# Swaps at an antibody interface with a DUF3850 protein

The target was a DUF3850 domain-containing protein: MKTHKIKLLLNFCDDVLSGDKRFEIRENDRGYQKGDRVVFQPYEPSDPFVKHPITDKVYEITYVLNGWGLKNGYVVFGIKEVKNDL

The starting antibody Fv, numbered sequentially along each chain (H: heavy, L: light, target residues unprefixed), was: VH: EVQLVQSGAEVKKPGASVKVSCKASGYFFMYFYMHWVRQAPGQGLEWIGGIYPKYGNPFYRRKFQGRVTMTADTSTSTVYMELSSLRSEDTAVYYCARESLDSFSFKYWGQGTLVTVSS VL: DVQVTQSPSSLSASVGDRVTITCRSSESINDDDDDSQLSWYLHKPGKAPQLLIYETSDRRSGVPDRFSGSGSGTDFTLTISSLQPEDFATYYCQQLYENNRTFGQGTKVEIK

Folding the sequences together gives this model.
Amino acid sequence: MKTHKIKLLLNFCDDVLSGDKRFEIRENDRGYQKGDRVVFQPYEPSDPFVKHPITDKVYEITYVLNGWGLKNGYVVFGIKEVKNDL
Amino acid sequence: EVQLVQSGAEVKKPGASVKVSCKASGYFFMYFYMHWVRQAPGQGLEWIGGIYPKYGNPFYRRKFQGRVTMTADTSTSTVYMELSSLRSEDTAVYYCARESLDSFSFKYWGQGTLVTVSS
Amino acid sequence: DVQVTQSPSSLSASVGDRVTITCRSSESINDDDDDSQLSWYLHKPGKAPQLLIYETSDRRSGVPDRFSGSGSGTDFTLTISSLQPEDFATYYCQQLYENNRTFGQGTKVEIK
Repeated sequence: MKTHKIKLLLNFCDDVLSGDKRFEIRENDRGYQKGDRVVFQPYEPSDPFVKHPITDKVYEITYVLNGWGLKNGYVVFGIKEVKNDL
Repeated sequence: EVQLVQSGAEVKKPGASVKVSCKASGYFFMYFYMHWVRQAPGQGLEWIGGIYPKYGNPFYRRKFQGRVTMTADTSTSTVYMELSSLRSEDTAVYYCARESLDSFSFKYWGQGTLVTVSS
Repeated sequence: DVQVTQSPSSLSASVGDRVTITCRSSESINDDDDDSQLSWYLHKPGKAPQLLIYETSDRRSGVPDRFSGSGSGTDFTLTISSLQPEDFATYYCQQLYENNRTFGQGTKVEIK
């Protein structure tokens, strides 16, 4: 299983942290697979090093989908927060 | 597939301006930072700046501040870079490059545009 | 501004050789997690640059595994384990730290 550190636009970070946004659409350069981990790096246009509480969270990829109208090379994957008590 | 197609070569005199275009296709144009990089003859790559098309707020390397303008036209999926007060040292191949969605690296590049500044 | 310097500026090598190129930054470019935004590009005359390695050690999809990147802090390395004919090119590292983005001066790998 891999851990992917990937950037996330600051305007999506609250929605991912709250659990309202439980998916990502990405170009599949990294070979995203079910069971891999995701850690987010928040960014803004023109500032790649913003702070956000989401940096303290780890996510697990729960489902990976390609096709279904997505452009070639893209995937959608579902995520859930990994809880520390496990 | 992601493609970045740049405008053709330009020949300019010192003191003029040049505007290079970069037309994007195969992805969601507004949501990817677009950058410009140049290479003068016999020199390495030099980053000029970038723009986030959704908001149109460019960021320029300090060296180019005041001489460069970057704009985006979302209706045509095209980014422009205008460089003013041209000097012979501005002779270079100019590339547009798209930042990755996952990282800050430049995964897709245009074919390059030669700008020649000569009297 | 953070500057990066590549070493060597050029080298001559034969097909099958192991090639090592270094990139040294003027100050540490690690983030708070000790990760670094250091990438490697290949550039051939008349062609656009090509991304090989990002985030210090991650290969772009489709890049052969003979290319590897490593390093942290100020010292970074690109290694080509067995040079192939298509690998004769100029290689550039690029750093991003805070709002500063710079390329190294390049390393030209020539046929011996």

All structures and effects on binding were computed predictions, not measurements.

## The CDR3 loops

The first mutant carried L:Asn99→Leu, at a CDR-L3 asparagine that only grazed Ser46, Asp47 and Pro48. Its predicted hold was about as firm as that of the reference, meaning the best design so far, and the swap was dropped. Leucine packed against Asp47 and Pro48 while H:Phe59 left Ser46, perhaps an even trade.

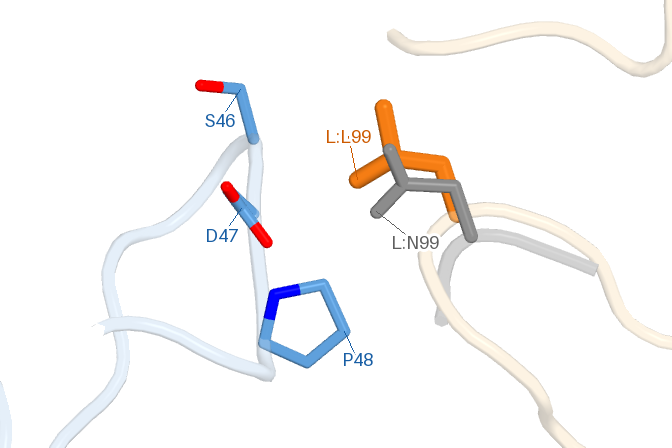
L:Asn99→Leu is shown with the old side chain gray, the new one orange, and the target's Ser46, Asp47 and Pro48 blue. In every panel, a dashed line is a polar contact in that particular model; the text goes by what most predictions agree on, which may be fewer bonds.

H:Ser103→Asp changed a CDR-H3 serine whose backbone hydrogen-bonded to Lys7. The modelled complex was tighter, and this mutant became the reference. Aspartate kept the backbone bond and added a salt bridge to Arg30, while H:Phe104 gained contact with Phe49. Pairing a carboxylate with the arginine probably helped, although other packing shifted too.

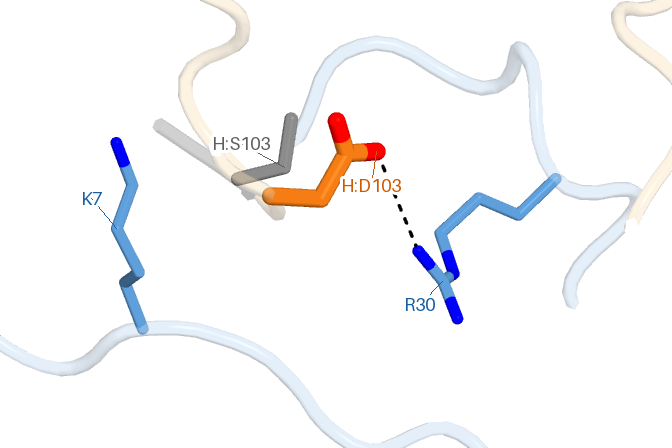
H:Ser103→Asp is shown with the target's Lys7 and Arg30.

## The CDR1 loops and CDR-H2

H:Phe28→Ile replaced a CDR-H1 ring that lay against Lys71 and Tyr74. The mutant was predicted to bind less strongly than the reference, so phenylalanine stayed. Isoleucine made no lasting contact with the target, suggesting that a shorter, branched side chain could not reach the surface the ring had covered.

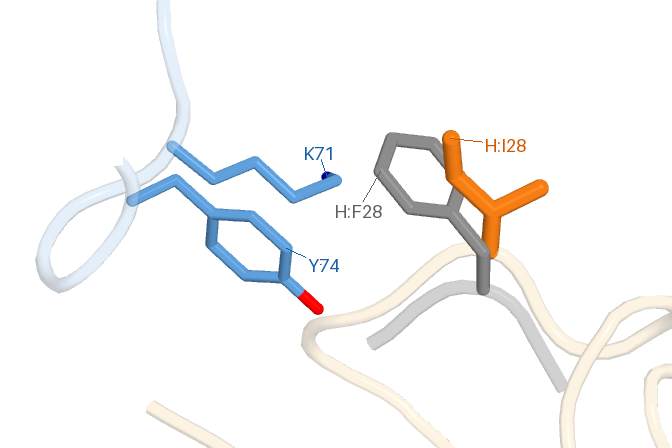
H:Phe28→Ile appears beside the target's Lys71 and Tyr74.

L:Asp35→Thr/L:Ser36→Met altered two neighbours in CDR-L1. The aspartate had formed a salt bridge with Lys5, and the serine had no regular partner on the target. The computed verdict was improved binding, and both swaps joined H:Asp103 in the reference.

Each new residue only brushed Phe49. Elsewhere, L:Asn99 gained a hydrogen bond to the Pro45 backbone and L:Asp32 lost its salt bridge to Lys51. These contacts did not clearly explain the gain, and neither swap could be credited alone.

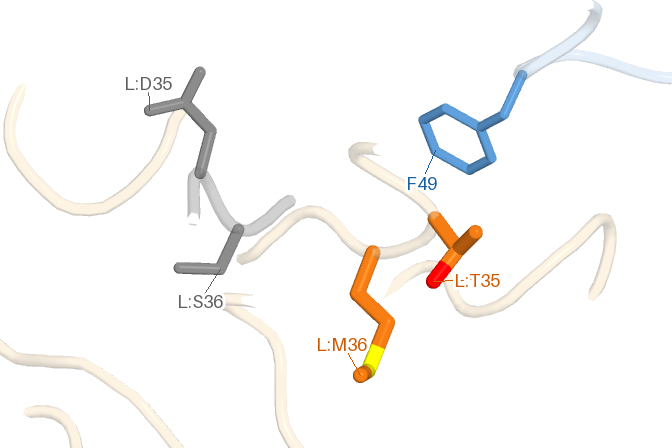
L:Asp35→Thr/L:Ser36→Met is shown near the target's Phe49, with the old binder laid onto the new pose.

H:Tyr52→Phe removed the hydroxyl from a CDR-H2 ring resting on Pro45. Predicted affinity was essentially unchanged, and tyrosine was retained. Phenylalanine still covered Pro45 and also reached Leu9, so the ring seemed to matter more than its hydroxyl.

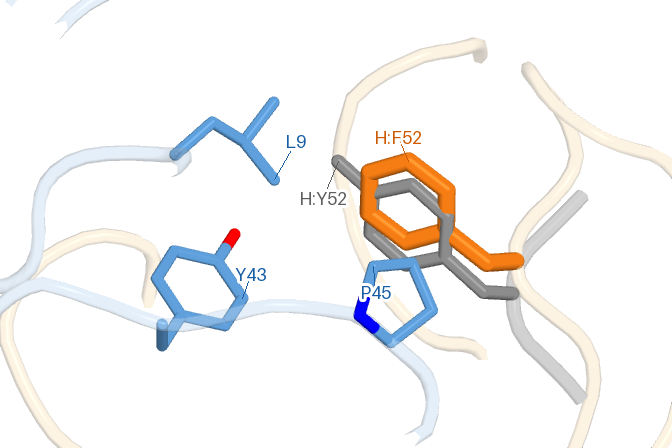
H:Tyr52→Phe is shown with the target's Leu9, Tyr43 and Pro45.

H:Gly26→Asn added a side chain in CDR-H1, where glycine had skimmed Lys71 and Tyr74. Binding was expected to persist much as before, and the reference stood. Asparagine touched the same pair just as lightly, apparently adding nothing useful.

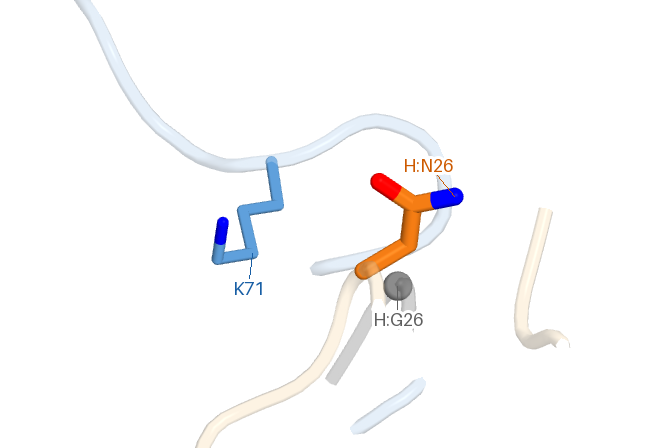
H:Gly26→Asn appears near the target's Lys71.

## CDR-H3 along the Arg26 to Arg30 stretch

H:Asp102→Gln/L:Thr35→Leu paired a CDR-H3 swap with one in CDR-L1. The aspartate had packed against Ile6 and Arg30, formed a salt bridge with Arg26, hydrogen-bonded to Tyr32 and shared a backbone hydrogen bond with Lys7, all close to the like charge of Asp29. The threonine had only grazed Phe49.

The predicted hold was far looser than the reference's, and the pair was discarded. The mutant could not be placed reliably on the target, which left no new contacts to interpret and no basis for blaming either swap alone.

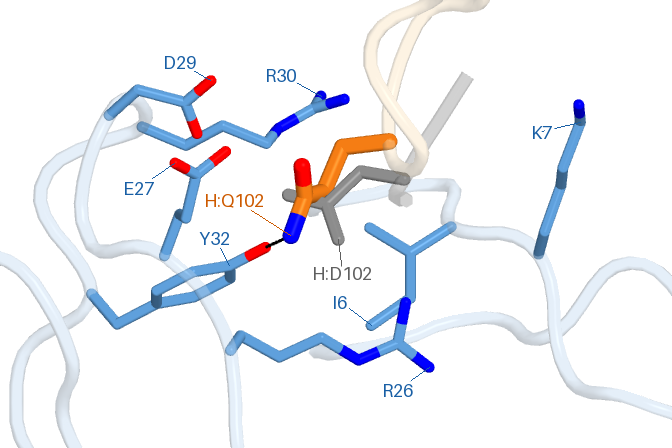
The H:Asp102→Gln site is shown with target residues including Ile6, Lys7, Arg26, Arg30 and Tyr32.

H:Leu101→Asp replaced a leucine that leaned on Arg26. The complex was predicted to be tighter, and the swap was carried into the reference. The new residue hydrogen-bonded to Arg26 through its own backbone, packed against Glu27 and bonded to that residue's backbone. H:Lys107 also gained a salt bridge to Glu27, while H:Asp103 lost its bridge to Arg30. The added polar contacts plausibly outweighed the cost of putting an acid near Glu27 and Asp29.

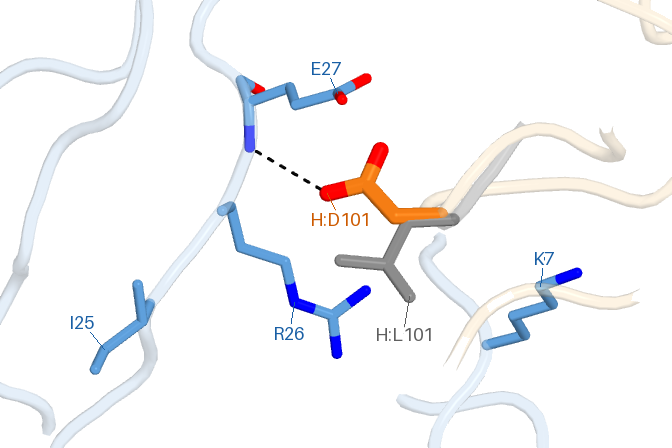
H:Leu101→Asp is shown with the target's Lys7, Ile25, Arg26 and Glu27.

## The acidic run of CDR-L1, with CDR-H1

L:Asp34→Pro changed a residue with no consistent target contact. The computed verdict was steady binding, and the swap was not kept. Proline made only glancing contact with Phe49, so this position probably contributed little with either side chain.

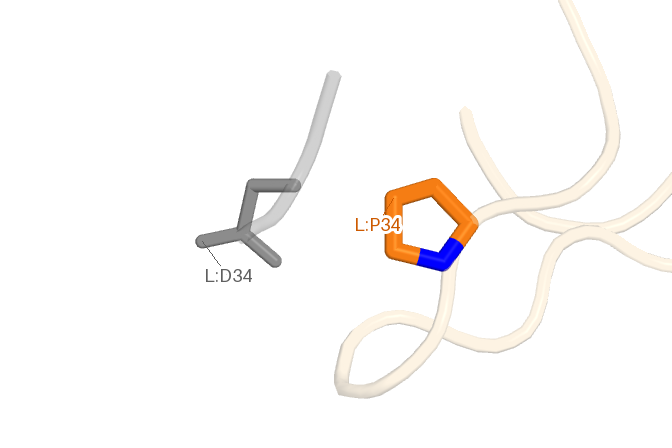
L:Asp34→Pro is shown with the old binder laid onto the new pose and no target residue close enough to draw.

L:Asp31→Glu lengthened an acid that had paired with Lys5 in the starting design but had no stable partner in the current reference. Modelled affinity stayed about the same, and aspartate remained. Glutamate found no partner either, which suggested that extra reach was of little use here.

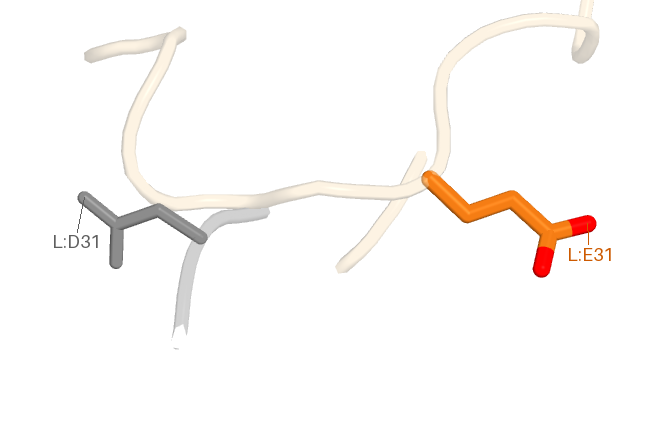
L:Asp31→Glu is shown with the old binder overlaid on the new pose, too far from any target residue for one to be drawn.

H:Phe32→Tyr/L:Asp34→Pro combined the proline swap, at a position still free of steady contacts, with a change to a CDR-H1 ring that lay on Glu27. Binding was expected to remain much the same, and neither swap was adopted. Tyrosine hydrogen-bonded to Tyr74 in place of the Glu27 packing, possibly exchanging one modest contact for another, and proline again brushed Phe49.

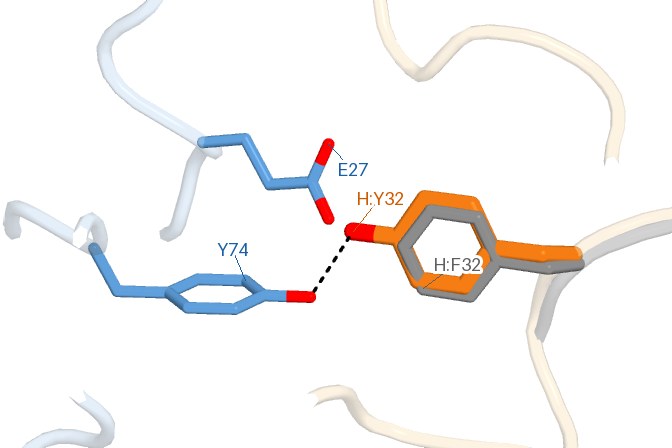
H:Phe32→Tyr is shown with the target's Glu27 and Tyr74.

## The flanks of CDR-H3, with CDR-L3

H:Glu99→Phe/L:Leu96→Ile replaced a glutamate salt-bridged to Lys7 and a leucine packed against Pro48 and Phe49. The mutant was predicted to bind far less strongly than the reference and was set aside. No trustworthy arrangement of the complex emerged. Substituting a bulky ring for the charge partner of Lys7 was a plausible cause, but isoleucine's different branching could also have disturbed the packing, and neither swap was tested alone.

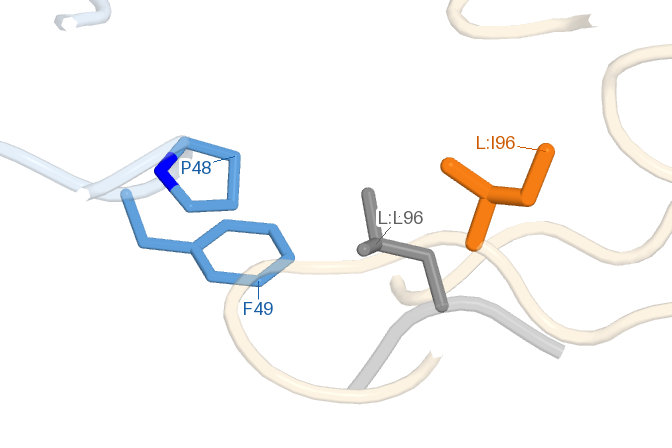
L:Leu96→Ile is shown by the target's Pro48 and Phe49, with the mutant laid onto the earlier design's pose.

H:Lys107→Asp/L:Glu98→Lys reversed two charges. The lysine had bridged to both Glu27 and Asp29, whereas the glutamate had scarcely met Phe49. The computed verdict was worsened binding, so the reference stood.

H:Asp107 now faced two acids, and H:Asp101 lost its packing and hydrogen bond with Glu27. L:Lys98 only skimmed Pro48 and Phe49. Repulsion at the acidic patch seemed the likelier cause, though the two swaps were not separated.

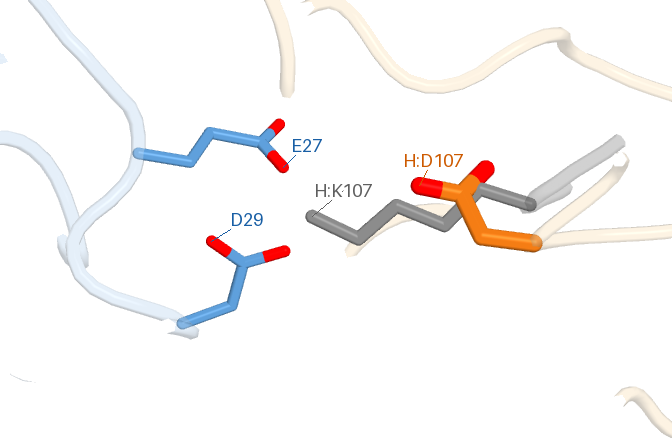
H:Lys107→Asp appears beside the target's Glu27 and Asp29.

## Around the target's Pro45 to Phe49 loop

L:Gln37→Thr shortened a CDR-L1 side chain that rested against Phe49. Judged against the reference, the predicted hold was neither firmer nor looser, and glutamine stayed. Threonine packed against the same ring, so that contact apparently did not require the longer amide side chain.

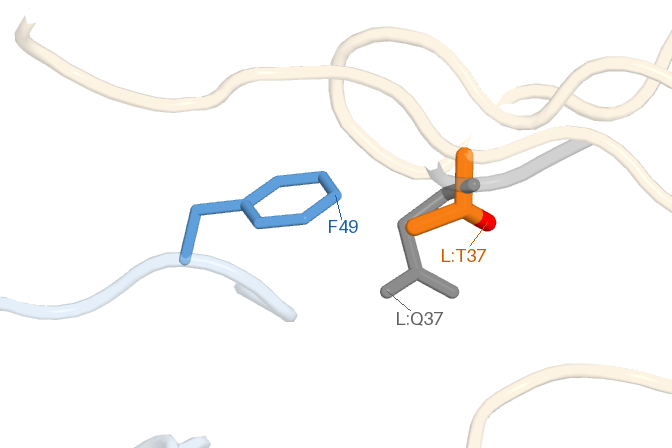
L:Gln37→Thr is shown with the target's Phe49.

H:Tyr33→Phe altered a CDR-H1 ring that sat on Pro45. The modelled complex was about as tight as the reference, which was left unchanged. Phenylalanine preserved the contact. As at H:Tyr52, an aromatic face against the proline seemed sufficient.

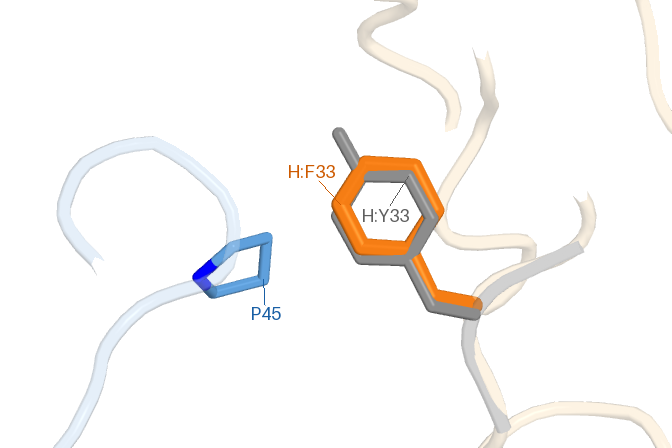
H:Tyr33→Phe appears against the target's Pro45.

## The centre of CDR-H3, with CDR-L1

H:Asp102→Gln/L:Thr35→Phe returned to two positions changed together earlier. In the current reference the aspartate bridged to both Arg26 and Arg30, still lay near Asp29, and retained its contacts with Ile6, Lys7 and Tyr32. The threonine now hydrogen-bonded to Lys5. The mutant was predicted to bind about as strongly as the reference and was not taken forward.

Glutamine gave up the salt bridges but kept the packing and hydrogen bonds, added a bond to the Glu27 backbone and removed a like charge from beside Asp29. Phenylalanine packed against Lys5. Meanwhile H:Asp101 paired with Arg26 and H:Asp103 with Arg30, probably compensating for the missing charge. The earlier glutamine mutant had lacked H:Asp101, which might explain its very different outcome, but it had also carried L:Leu35 instead of L:Phe35.

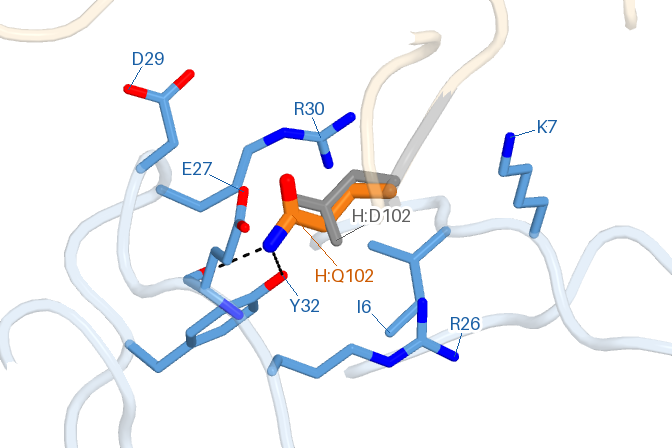
H:Asp102→Gln is shown among target residues including Ile6, Lys7, Arg26, Glu27, Arg30 and Tyr32.

H:Asp102→Glu lengthened that same arginine-bridging aspartate while keeping its charge. Predicted affinity was effectively unchanged, and aspartate was retained. Glutamate preserved the packing against Ile6 and Arg30 and the bonds to Lys7 and Tyr32, but made neither salt bridge. H:Asp101 and H:Asp103 again took up the arginines, suggesting that the three acids could share this job.

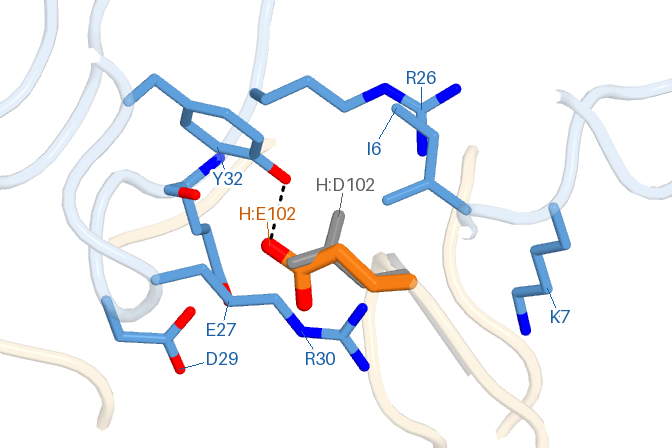
H:Asp102→Glu is shown among target residues including Ile6, Lys7, Arg26, Arg30 and Tyr32.

## The whole interface

The best design carried H:Leu101→Asp/H:Ser103→Asp/L:Asp35→Thr/L:Ser36→Met. It was predicted to bind far better than the starting antibody, with a confidently modelled interface.

Its sequence was: VH: EVQLVQSGAEVKKPGASVKVSCKASGYFFMYFYMHWVRQAPGQGLEWIGGIYPKYGNPFYRRKFQGRVTMTADTSTSTVYMELSSLRSEDTAVYYCARESDDDFSFKYWGQGTLVTVSS VL: DVQVTQSPSSLSASVGDRVTITCRSSESINDDDDTMQLSWYLHKPGKAPQLLIYETSDRRSGVPDRFSGSGSGTDFTLTISSLQPEDFATYYCQQLYENNRTFGQGTKVEIK

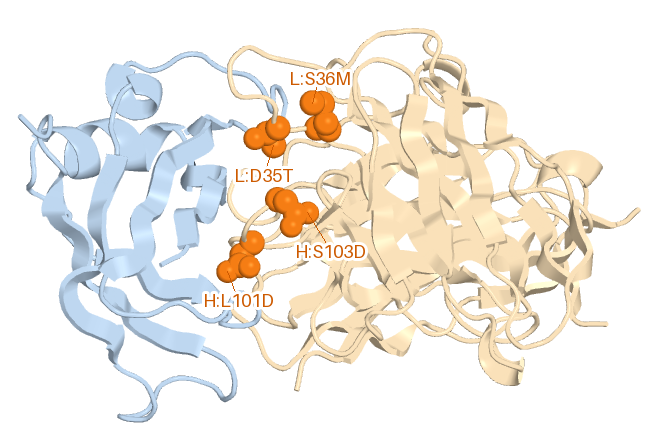
The final complex is shown with the target pale blue, the binder pale orange and the side chains that differ from the start as orange spheres.

The predictions favored a binder built around an acidic CDR-H3. H:Glu99 paired with Lys7, which also bonded to the loop's backbone, and H:Asp101, H:Asp102 and H:Asp103 supplied partners for Arg26 and Arg30, helped at Arg30 by L:Glu55. With acids on both sides, H:Asp102 could give way to glutamate, or to glutamine alongside L:Phe35, while its packing and hydrogen bonds survived. The target's acidic patch took the opposite charge, with H:Arg98 at Glu27 and H:Lys107 at both Glu27 and Asp29.

Around this polar centre, the models favored an aromatic ring at H:Phe28 against Lys71 and Tyr74. H:Tyr33 and H:Tyr52 covered Pro45, and either could lose its hydroxyl, while H:Phe104 and L:Leu96 provided hydrophobic packing around Pro48. CDR-L1 did better with the neutral pair L:Thr35 and L:Met36, and was largely indifferent to the single swaps tried nearby.

The predictions argued against replacing the H:Phe28 ring with a smaller branched side chain. On the less certain evidence of paired swaps, they also argued against placing an acid at H:Lys107, disturbing H:Glu99 and L:Leu96 together, or neutralizing H:Asp102 without acids on both sides to serve the arginines.